# Nanobody mutations at the interface with a bacterial DUF5615 domain-containing protein

The target is a bacterial DUF5615 domain-containing protein: MRVLLDECVPWPMHKLLAGHDCTSTQWRGWKGIKNGDLIRLAEQEFDLFITSDQNLRYQQNLAGRRLAILELSTTDLRRILTASGDIVAAVATIGSGDFRHLEIP

The starting nanobody, numbered sequentially along its chain, is: QVQLVESGGGVVQPGRSLRLSCAASGFTSTNYIDGWYRQAPGKQRELVAYIYVKKGTIRYADSVKGRFTISRDNSKNTMYLQMNSLKPEDTAVYYCARAVIDDTIYIYWGQGTQVTVSS

Computed backbone of the complex, before any changes:
């Protein structure tokens, strides 16, 4: 899949996304774009958006969109890497247009 | 009582091969992902490969692509990792894991098997 990491998501987690094509909103120059515009732009080029923005699902109508969204409960790299199995499984099972929240302890 | 049991680890010279096995028992779900992870001394556990049986999806870490092959024998409920062209960098404890997909995802881990690649 083509995966976009939000700027607050730590880049080193991409090592858990083996076989996927990863980039970040920061490297695309999309910092500061409103969530509605960001989702619309991301849907054109990506299959999965990974974010820690806990409000995205309440702010945006996600019905009928192709872009899958994985919401992480933390941006702490150590906690993310410790939850490696959960992240791998979430990415492997997420489908087109899905929204999934992953609670990382 | 679910259980995952790894076997097939050992000490080998660089360039040689090993085959790891992971026997699963006690599981009733048919919707799951079987995977191999490894942890080298002083490093975080990392994904090596997985197979999502229901979807037929197989993925490999970049560091093992072309050298390692994950497979399953469904009749034995056993997953394998064929490791060819082994390098010292492959030295680690290898763990099998099963992610059972229900209303939530439950991860089960094996005990680990040591693989040591040294001259």
């Amino acid at each position: 899949m083509r995966v976009l990491l939000d700027e607050c998501v730590p880049w080193p987690m991409h090592k858990l996304l083996a076989g996927h094509d990863c980039t970040s909103t920061q490297w695309r120059g999309w910092k500061g774009i409103k969530n509605g515009d960001l989702i619309r732009l991301a849907e054109q080029e990506f299959d999965l958006f990974i974010t820690s923005d806990q409000n995205l699902r309440y702010q945006q109508n996600l019905a009928g969109r192709r872009l899958a969204i994985l919401e992480l409960s933390t941006t702490d790299l150590r906690r993310i890497l410790t939850a490696s199995g959960d992240i791998v499984a979430a990415v492997a099972t997420i489908g087109s247009g899905d929204f999934r929240h992953l609670e990382i302890p | 009582q679910v259980q995952l049991v790894e076997s097939g680890g050992g000490v080998v010279q660089p360039g040689r091969s090993l085959r790891l096995s992971c026997a699963a028992s006690g599981f009733t779900s048919t919707n799951y992902i079987d995977g191999w992870y490894r942890q080298a001394p002083g490093k975080q556990r990392e994904l090596v490969a997985y197979i999502y049986v229901k979807k037929g999806t197989i993925r490999y870490a970049d560091s093992v692509k072309g050298r390692f092959t994950i497979s399953r024998d469904n009749s034995k409920n056993t997953m394998y990792l064929q490791m060819n062209s082994l390098k010292p960098e492959d030295t680690a404890v290898y763990y099998c894991a099963r992610a059972v997909i229900d209303d939530t995802i439950y991860i089960y881990w094996g005990q680990g098997t040591q693989v040591t690649v040294s001259s």

All structures and effects on binding described here are computed estimates, and none has been tested by experiment.

## CDR3 position 105 and the CDR2 contacts

The first mutant, p.Ile105Phe, replaces a CDR3 isoleucine that rests on target Ala89. It ranks lower than the starting design, which remains the baseline. No reliable pose emerges, so the new contacts are unknown, but a rigid ring may fit this helical surface less easily than an aliphatic chain.

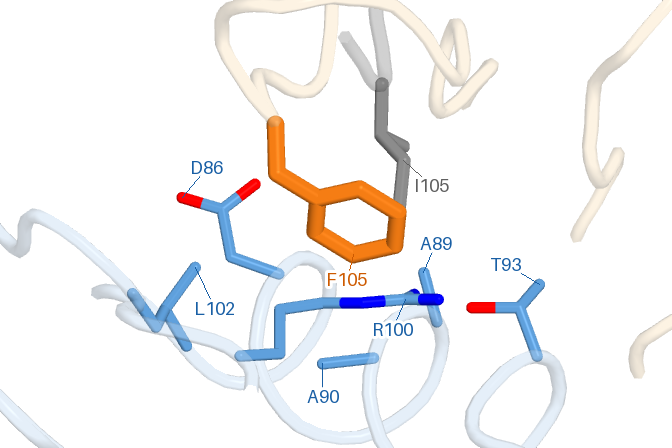
The p.Ile105Phe site, with the old side chain in gray, the new one in orange and target residues, including Ala89, Ala90 and Arg100, in blue. The close-ups each come from a single predicted structure, whose polar contacts are dashed; a bond that most other predictions lack is treated as absent in the text.

In p.Tyr50Trp/p.Ile105Phe, the same mutation accompanies a larger ring in CDR2, where Tyr50 covers target Val88 and Ala92. The pair is predicted to be deleterious. Its placement is uncertain, and the result shows only that tryptophan does not rescue Phe105.

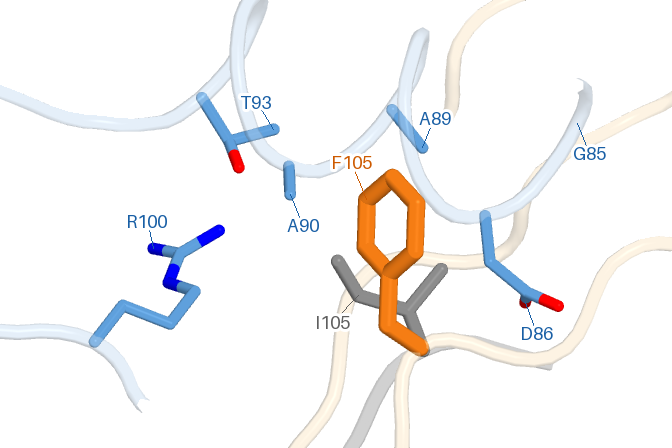
The p.Ile105Phe mutation near target Asp86, Ala89 and Ala90, with the mutant superimposed on the baseline pose.

The mutant p.Ile33Val/p.Arg59Thr/p.Ile105Phe combines the phenylalanine with two shorter side chains. Ile33 of CDR1 touches target Ala89, while Arg59 of CDR2 hydrogen-bonds to the backbone of target Gly19 and lies against His20. The combination comes out behind in the prediction. It has no dependable pose, and Phe105 alone could account for the decline.

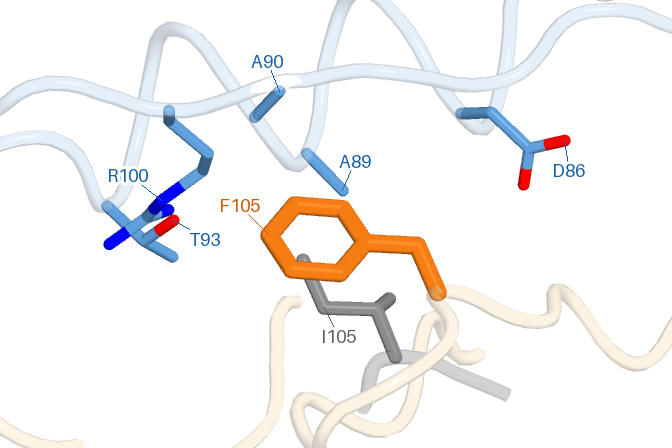
The p.Ile105Phe mutation beside target Ala89, Ala90 and Thr93.

With p.Tyr52Trp/p.Arg59Tyr, CDR2 changes both where Tyr52 meets target Ala92 and Thr93 and where Arg59 reaches the target's Gly19 loop. This mutant underperforms in silico. Neither new ring can be placed with confidence, and their effects cannot be separated.

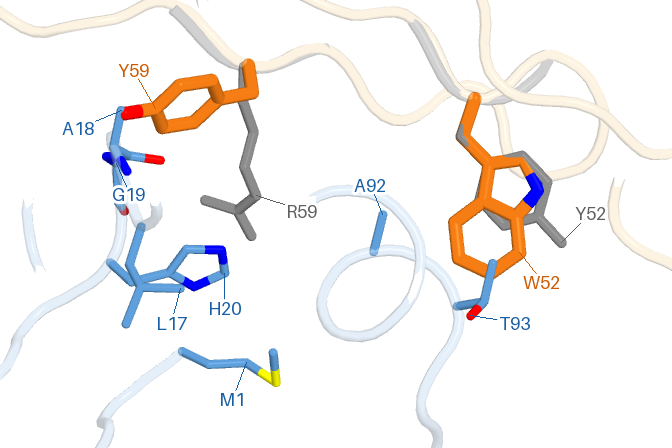
The p.Tyr52Trp/p.Arg59Tyr mutant laid over the baseline pose, near target Gly19, His20, Ala92 and Thr93.

The mutation p.Thr57Tyr alters a CDR2 residue that has no consistent contact with the target. It is expected to hurt. The complex is poorly defined and contacts offer no explanation, although losing a β-branched threonine might disturb the local shape of CDR2.

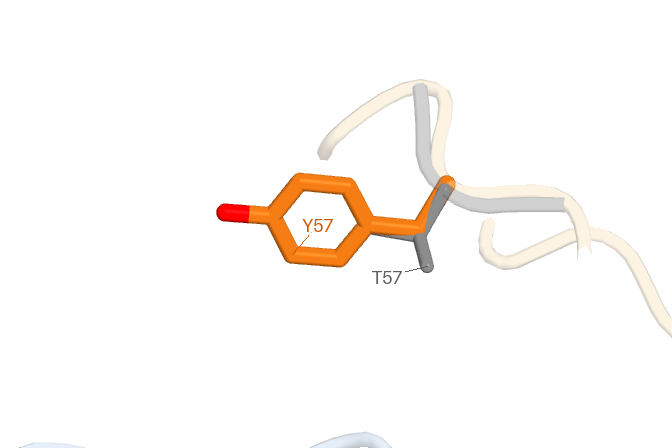
The p.Thr57Tyr mutant superimposed on the baseline pose, with no target residue close enough to draw.

## Contacts along the target helix and the Gly19 loop

The mutant p.Ile33Leu/p.Tyr50Leu/p.Ile107Arg changes all three CDRs. On the target helix, binder Ile33 touches Ala89, binder Tyr50 spans Val88 and Ala92, and binder Ile107 lies over Gly85 and Asp86. The mutant ranks lower. With no trustworthy geometry, the altered branching, the lost ring and the long charged side chain all remain possible causes.

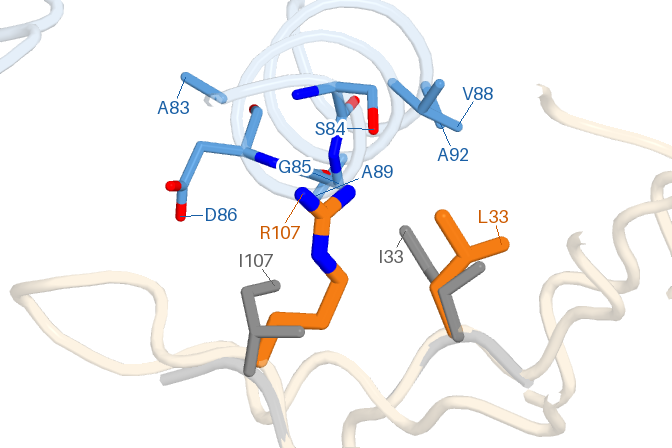
The p.Ile33Leu/p.Ile107Arg mutations overlaid on the baseline pose, near target Gly85, Asp86 and Ala89.

The conservative p.Arg59Lys keeps the positive charge of the residue that contacts target Gly19 and His20. It is predicted to be deleterious. The modeled complex does not settle into a clear arrangement, but the result suggests that charge alone does not reproduce what arginine's flat guanidinium group contributes.

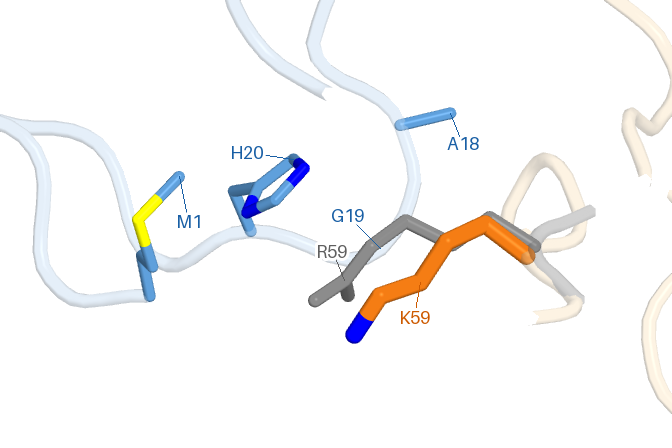
The p.Arg59Lys mutation beside target Ala18, Gly19 and His20.

In p.Ile33Tyr, an aromatic ring replaces the CDR1 isoleucine facing target Ala89. The mutant comes out behind in the prediction. Its contacts cannot be assigned, though a tyrosine is plausibly too large to let the helix approach closely.

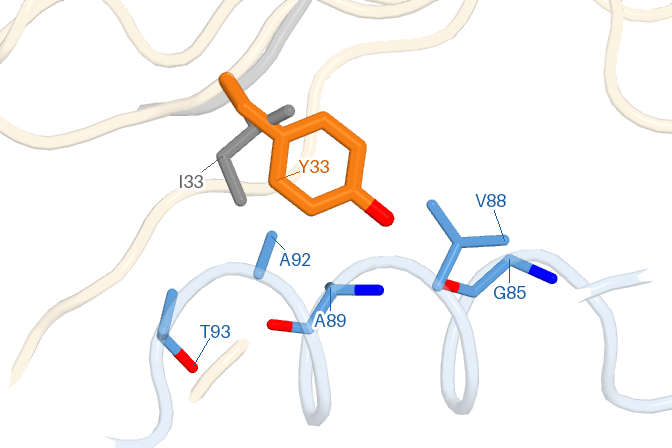
The p.Ile33Tyr mutant laid over the baseline pose, near target Val88, Ala89 and Ala92.

The pair p.Ile33Thr/p.Ile107Trp makes the contact with target Ala89 more polar and the contact with target Gly85 and Asp86 bulkier. It underperforms in silico and yields no convincing pose. Either a buried hydroxyl or a crowded indole could be responsible.

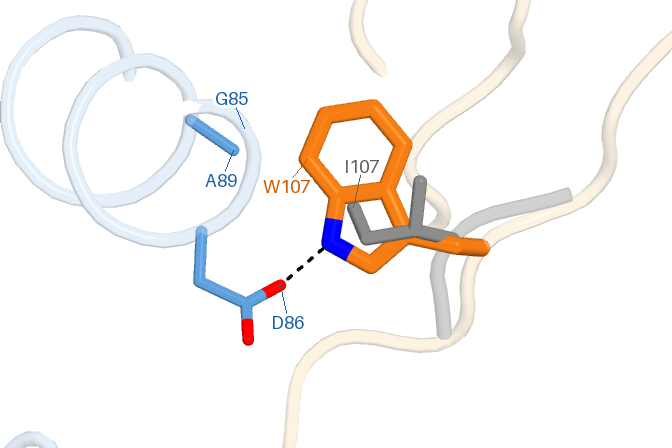
The p.Ile107Trp mutation with target Gly85, Asp86 and Ala89.

In p.Tyr50Arg/p.Arg59Ala, arginine replaces the ring over target Val88 and Ala92, and alanine replaces the side chain bonded to target Gly19. Together they are expected to hurt. The binding mode is unresolved, but placing a charge on a nonpolar patch and withdrawing from the loop could each carry a cost.

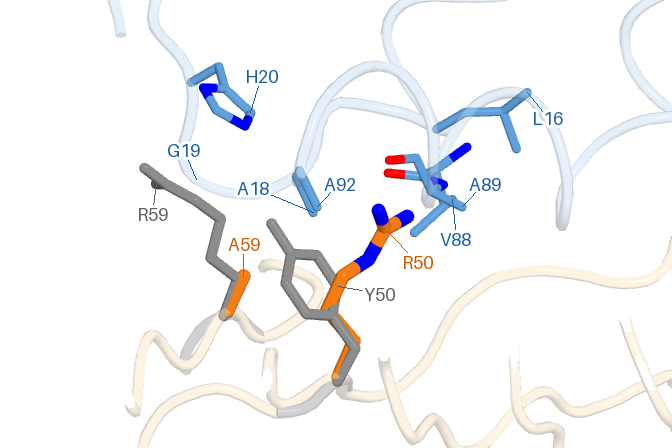
The p.Tyr50Arg/p.Arg59Ala mutant superimposed on the baseline pose, near target Gly19, His20, Val88 and Ala92.

## CDR3 and its neighbors on the helix face

The mutation p.Ile101Val removes one carbon from a CDR3 side chain that touches target Thr93. It is predicted to be beneficial, and this mutant becomes the baseline. Val101 keeps the Thr93 contact, while binder Ile33 now also reaches target Thr93 and binder Ile105 reaches target Ala90. These gains elsewhere suggest that the shorter side chain lets the loops sit closer to the helix.

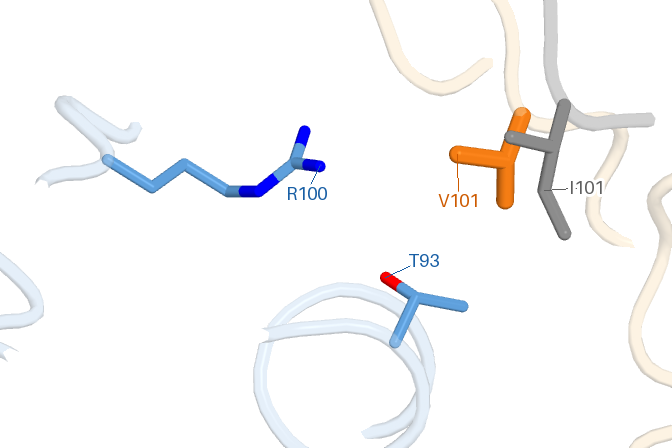
The p.Ile101Val mutation with target Thr93 and Arg100.

On the Val101 baseline, p.Ile107Arg alone replaces the isoleucine over target Gly85 and Asp86. It ranks far lower, and no pose is well supported. Arginine could in principle pair with the aspartate, but its length probably suits this close approach to the helix backbone poorly.

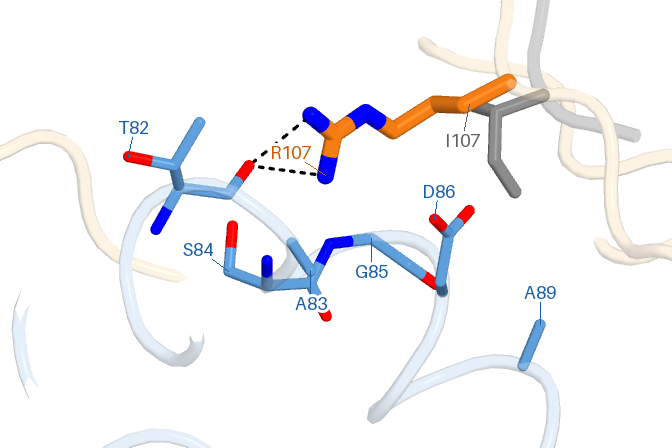
The p.Ile107Arg mutation near target Thr82, Gly85 and Asp86.

The mutant p.Ile105Leu/p.Ile107Gln shifts the branch point of Ile105, which now touches target Ala89, Ala90 and Arg100, and sets a flexible amide over target Gly85 and Asp86. It comes out far behind in the prediction. The new contacts are uncertain. Both mutations remove β-branching, which may help hold CDR3 in an extended shape, but neither is tested alone.

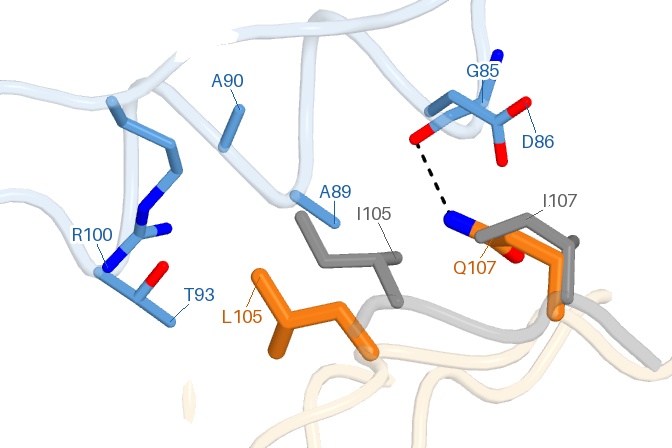
The p.Ile105Leu/p.Ile107Gln mutations with target Gly85, Asp86, Ala89, Ala90 and Arg100.

In p.Tyr50Trp/p.Arg59Leu/p.Ala99Tyr, the ring over target Val88 and Ala92 grows and the hydrogen-bond donor to target Gly19 is removed. Ala99 of CDR3, which only grazes target Ala89, also becomes aromatic. The set is predicted to be strongly deleterious. Without a credible pose, crowding of the helix by the larger rings is only a tentative explanation.

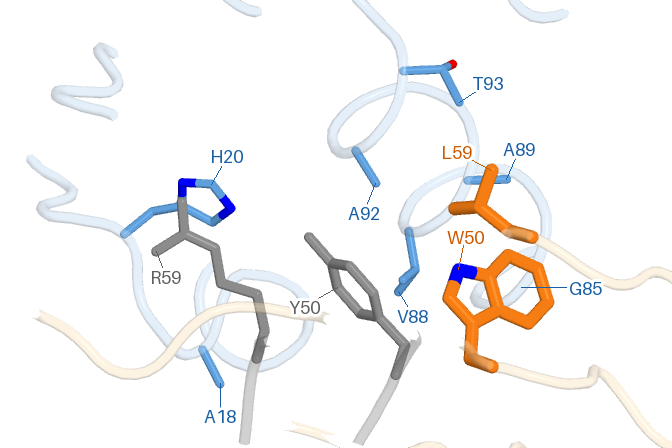
The p.Tyr50Trp/p.Arg59Leu mutations near target Ala18, His20, Val88 and Ala92.

## CDR1 position 33 and the flanking contacts

The single mutation p.Ile33Val shortens the CDR1 residue that touches target Ala89 and Thr93 in the baseline. It outperforms the baseline in silico and is carried forward with Val101. Val33 stays on target Ala89 and exchanges Thr93 for Ala92. A compact, nonpolar side chain seems to suit these alanines, and the earlier decline of a Val33 mutant may reflect its accompanying mutations or its different background.

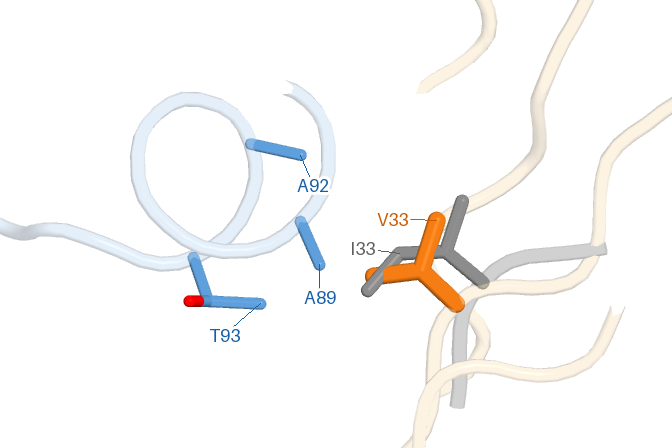
The p.Ile33Val mutation with target Ala89, Ala92 and Thr93.

The mutant p.Val33Ile/p.Arg59Phe/p.Ile107Thr restores isoleucine where valine touches target Ala89 and Ala92. It also replaces the arginine at target Gly19 and His20 and the isoleucine over target Gly85 and Asp86. It ranks higher and becomes the baseline.

Ile33 again meets target Ala89 and Thr93, and Phe59 lies against target Ala18 and Gly19 without the former hydrogen bond. Thr107 stays on target Gly85 and hydrogen-bonds with target Asp86, engaging both its backbone and its side chain. Binder Ile105 also gains contact with target Asp86 and Leu102. Threonine plausibly keeps a compact β-branched shape while offering a hydroxyl to the aspartate, and a flat ring may suit the exposed loop backbone. No single mutation can be credited, however.

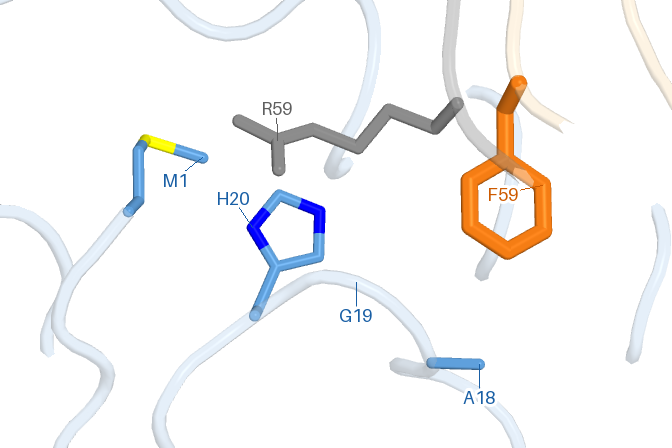
The p.Arg59Phe mutation beside target Ala18, Gly19 and His20.

In p.Ile33Val/p.Tyr106Lys, the residue on target Ala89 and Thr93 is shortened again, and lysine replaces a CDR3 tyrosine that only brushes target Asp86. The pair comes out ahead in the prediction, and both mutations are retained. Val33 touches target Ala89, while Lys106 remains marginal to target Asp86, so the contacts do not explain the gain. Valine's earlier benefit may recur, and lysine may add some electrostatic attraction, but their shares are unknown.

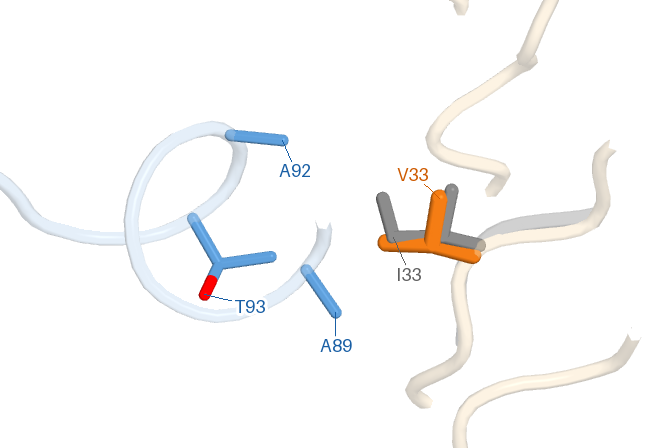
The p.Ile33Val mutation of this pair, near target Ala89, Ala92 and Thr93.

## The interface as a whole

The best design, p.Ile33Val/p.Arg59Phe/p.Ile101Val/p.Tyr106Lys/p.Ile107Thr, ranks far higher than the start and has a confidently modeled interface. Its sequence is: QVQLVESGGGVVQPGRSLRLSCAASGFTSTNYVDGWYRQAPGKQRELVAYIYVKKGTIFYADSVKGRFTISRDNSKNTMYLQMNSLKPEDTAVYYCARAVVDDTIKTYWGQGTQVTVSS

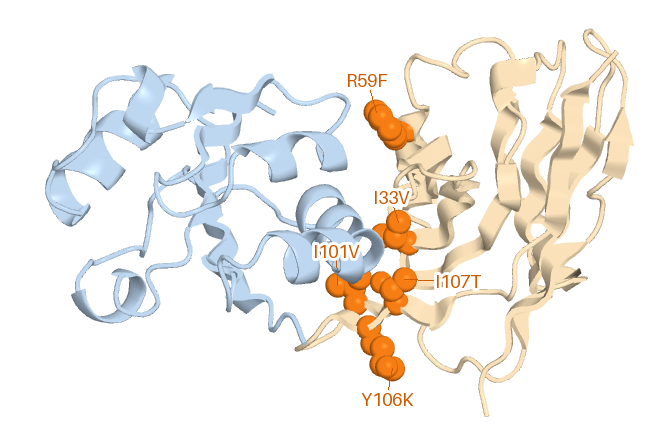
The final complex, with the target in pale blue, the binder in pale orange and the side chains that differ from the start as orange spheres.

The predictions favor a binder that fits closely against the small side chains of the target helix from Gly85 to Thr93. Binder Leu47, Tyr50 and Tyr52 together cover target Val88, Ala92 and Thr93, while Phe59 provides a flat, nonpolar contact with the target's Ala18–Gly19 loop. In CDR3, the backbones of Asp102 and Asp103 hydrogen-bond to target Arg100.

Elsewhere, the predicted preference is for compact β-branched residues: valine at 33 against target Ala89, valine at 101, isoleucine at 105 between the helix and target Arg100 and Leu102, and threonine at 107 as a polar partner for target Asp86. The predictions disfavor tyrosine at binder positions 33 and 57, lysine at 59, phenylalanine at 105 and especially arginine at 107. Replacing Tyr50 or Tyr52, enlarging Ala99 and putting other long or bulky residues at 107 also appear best avoided, although that evidence comes only from combined mutations.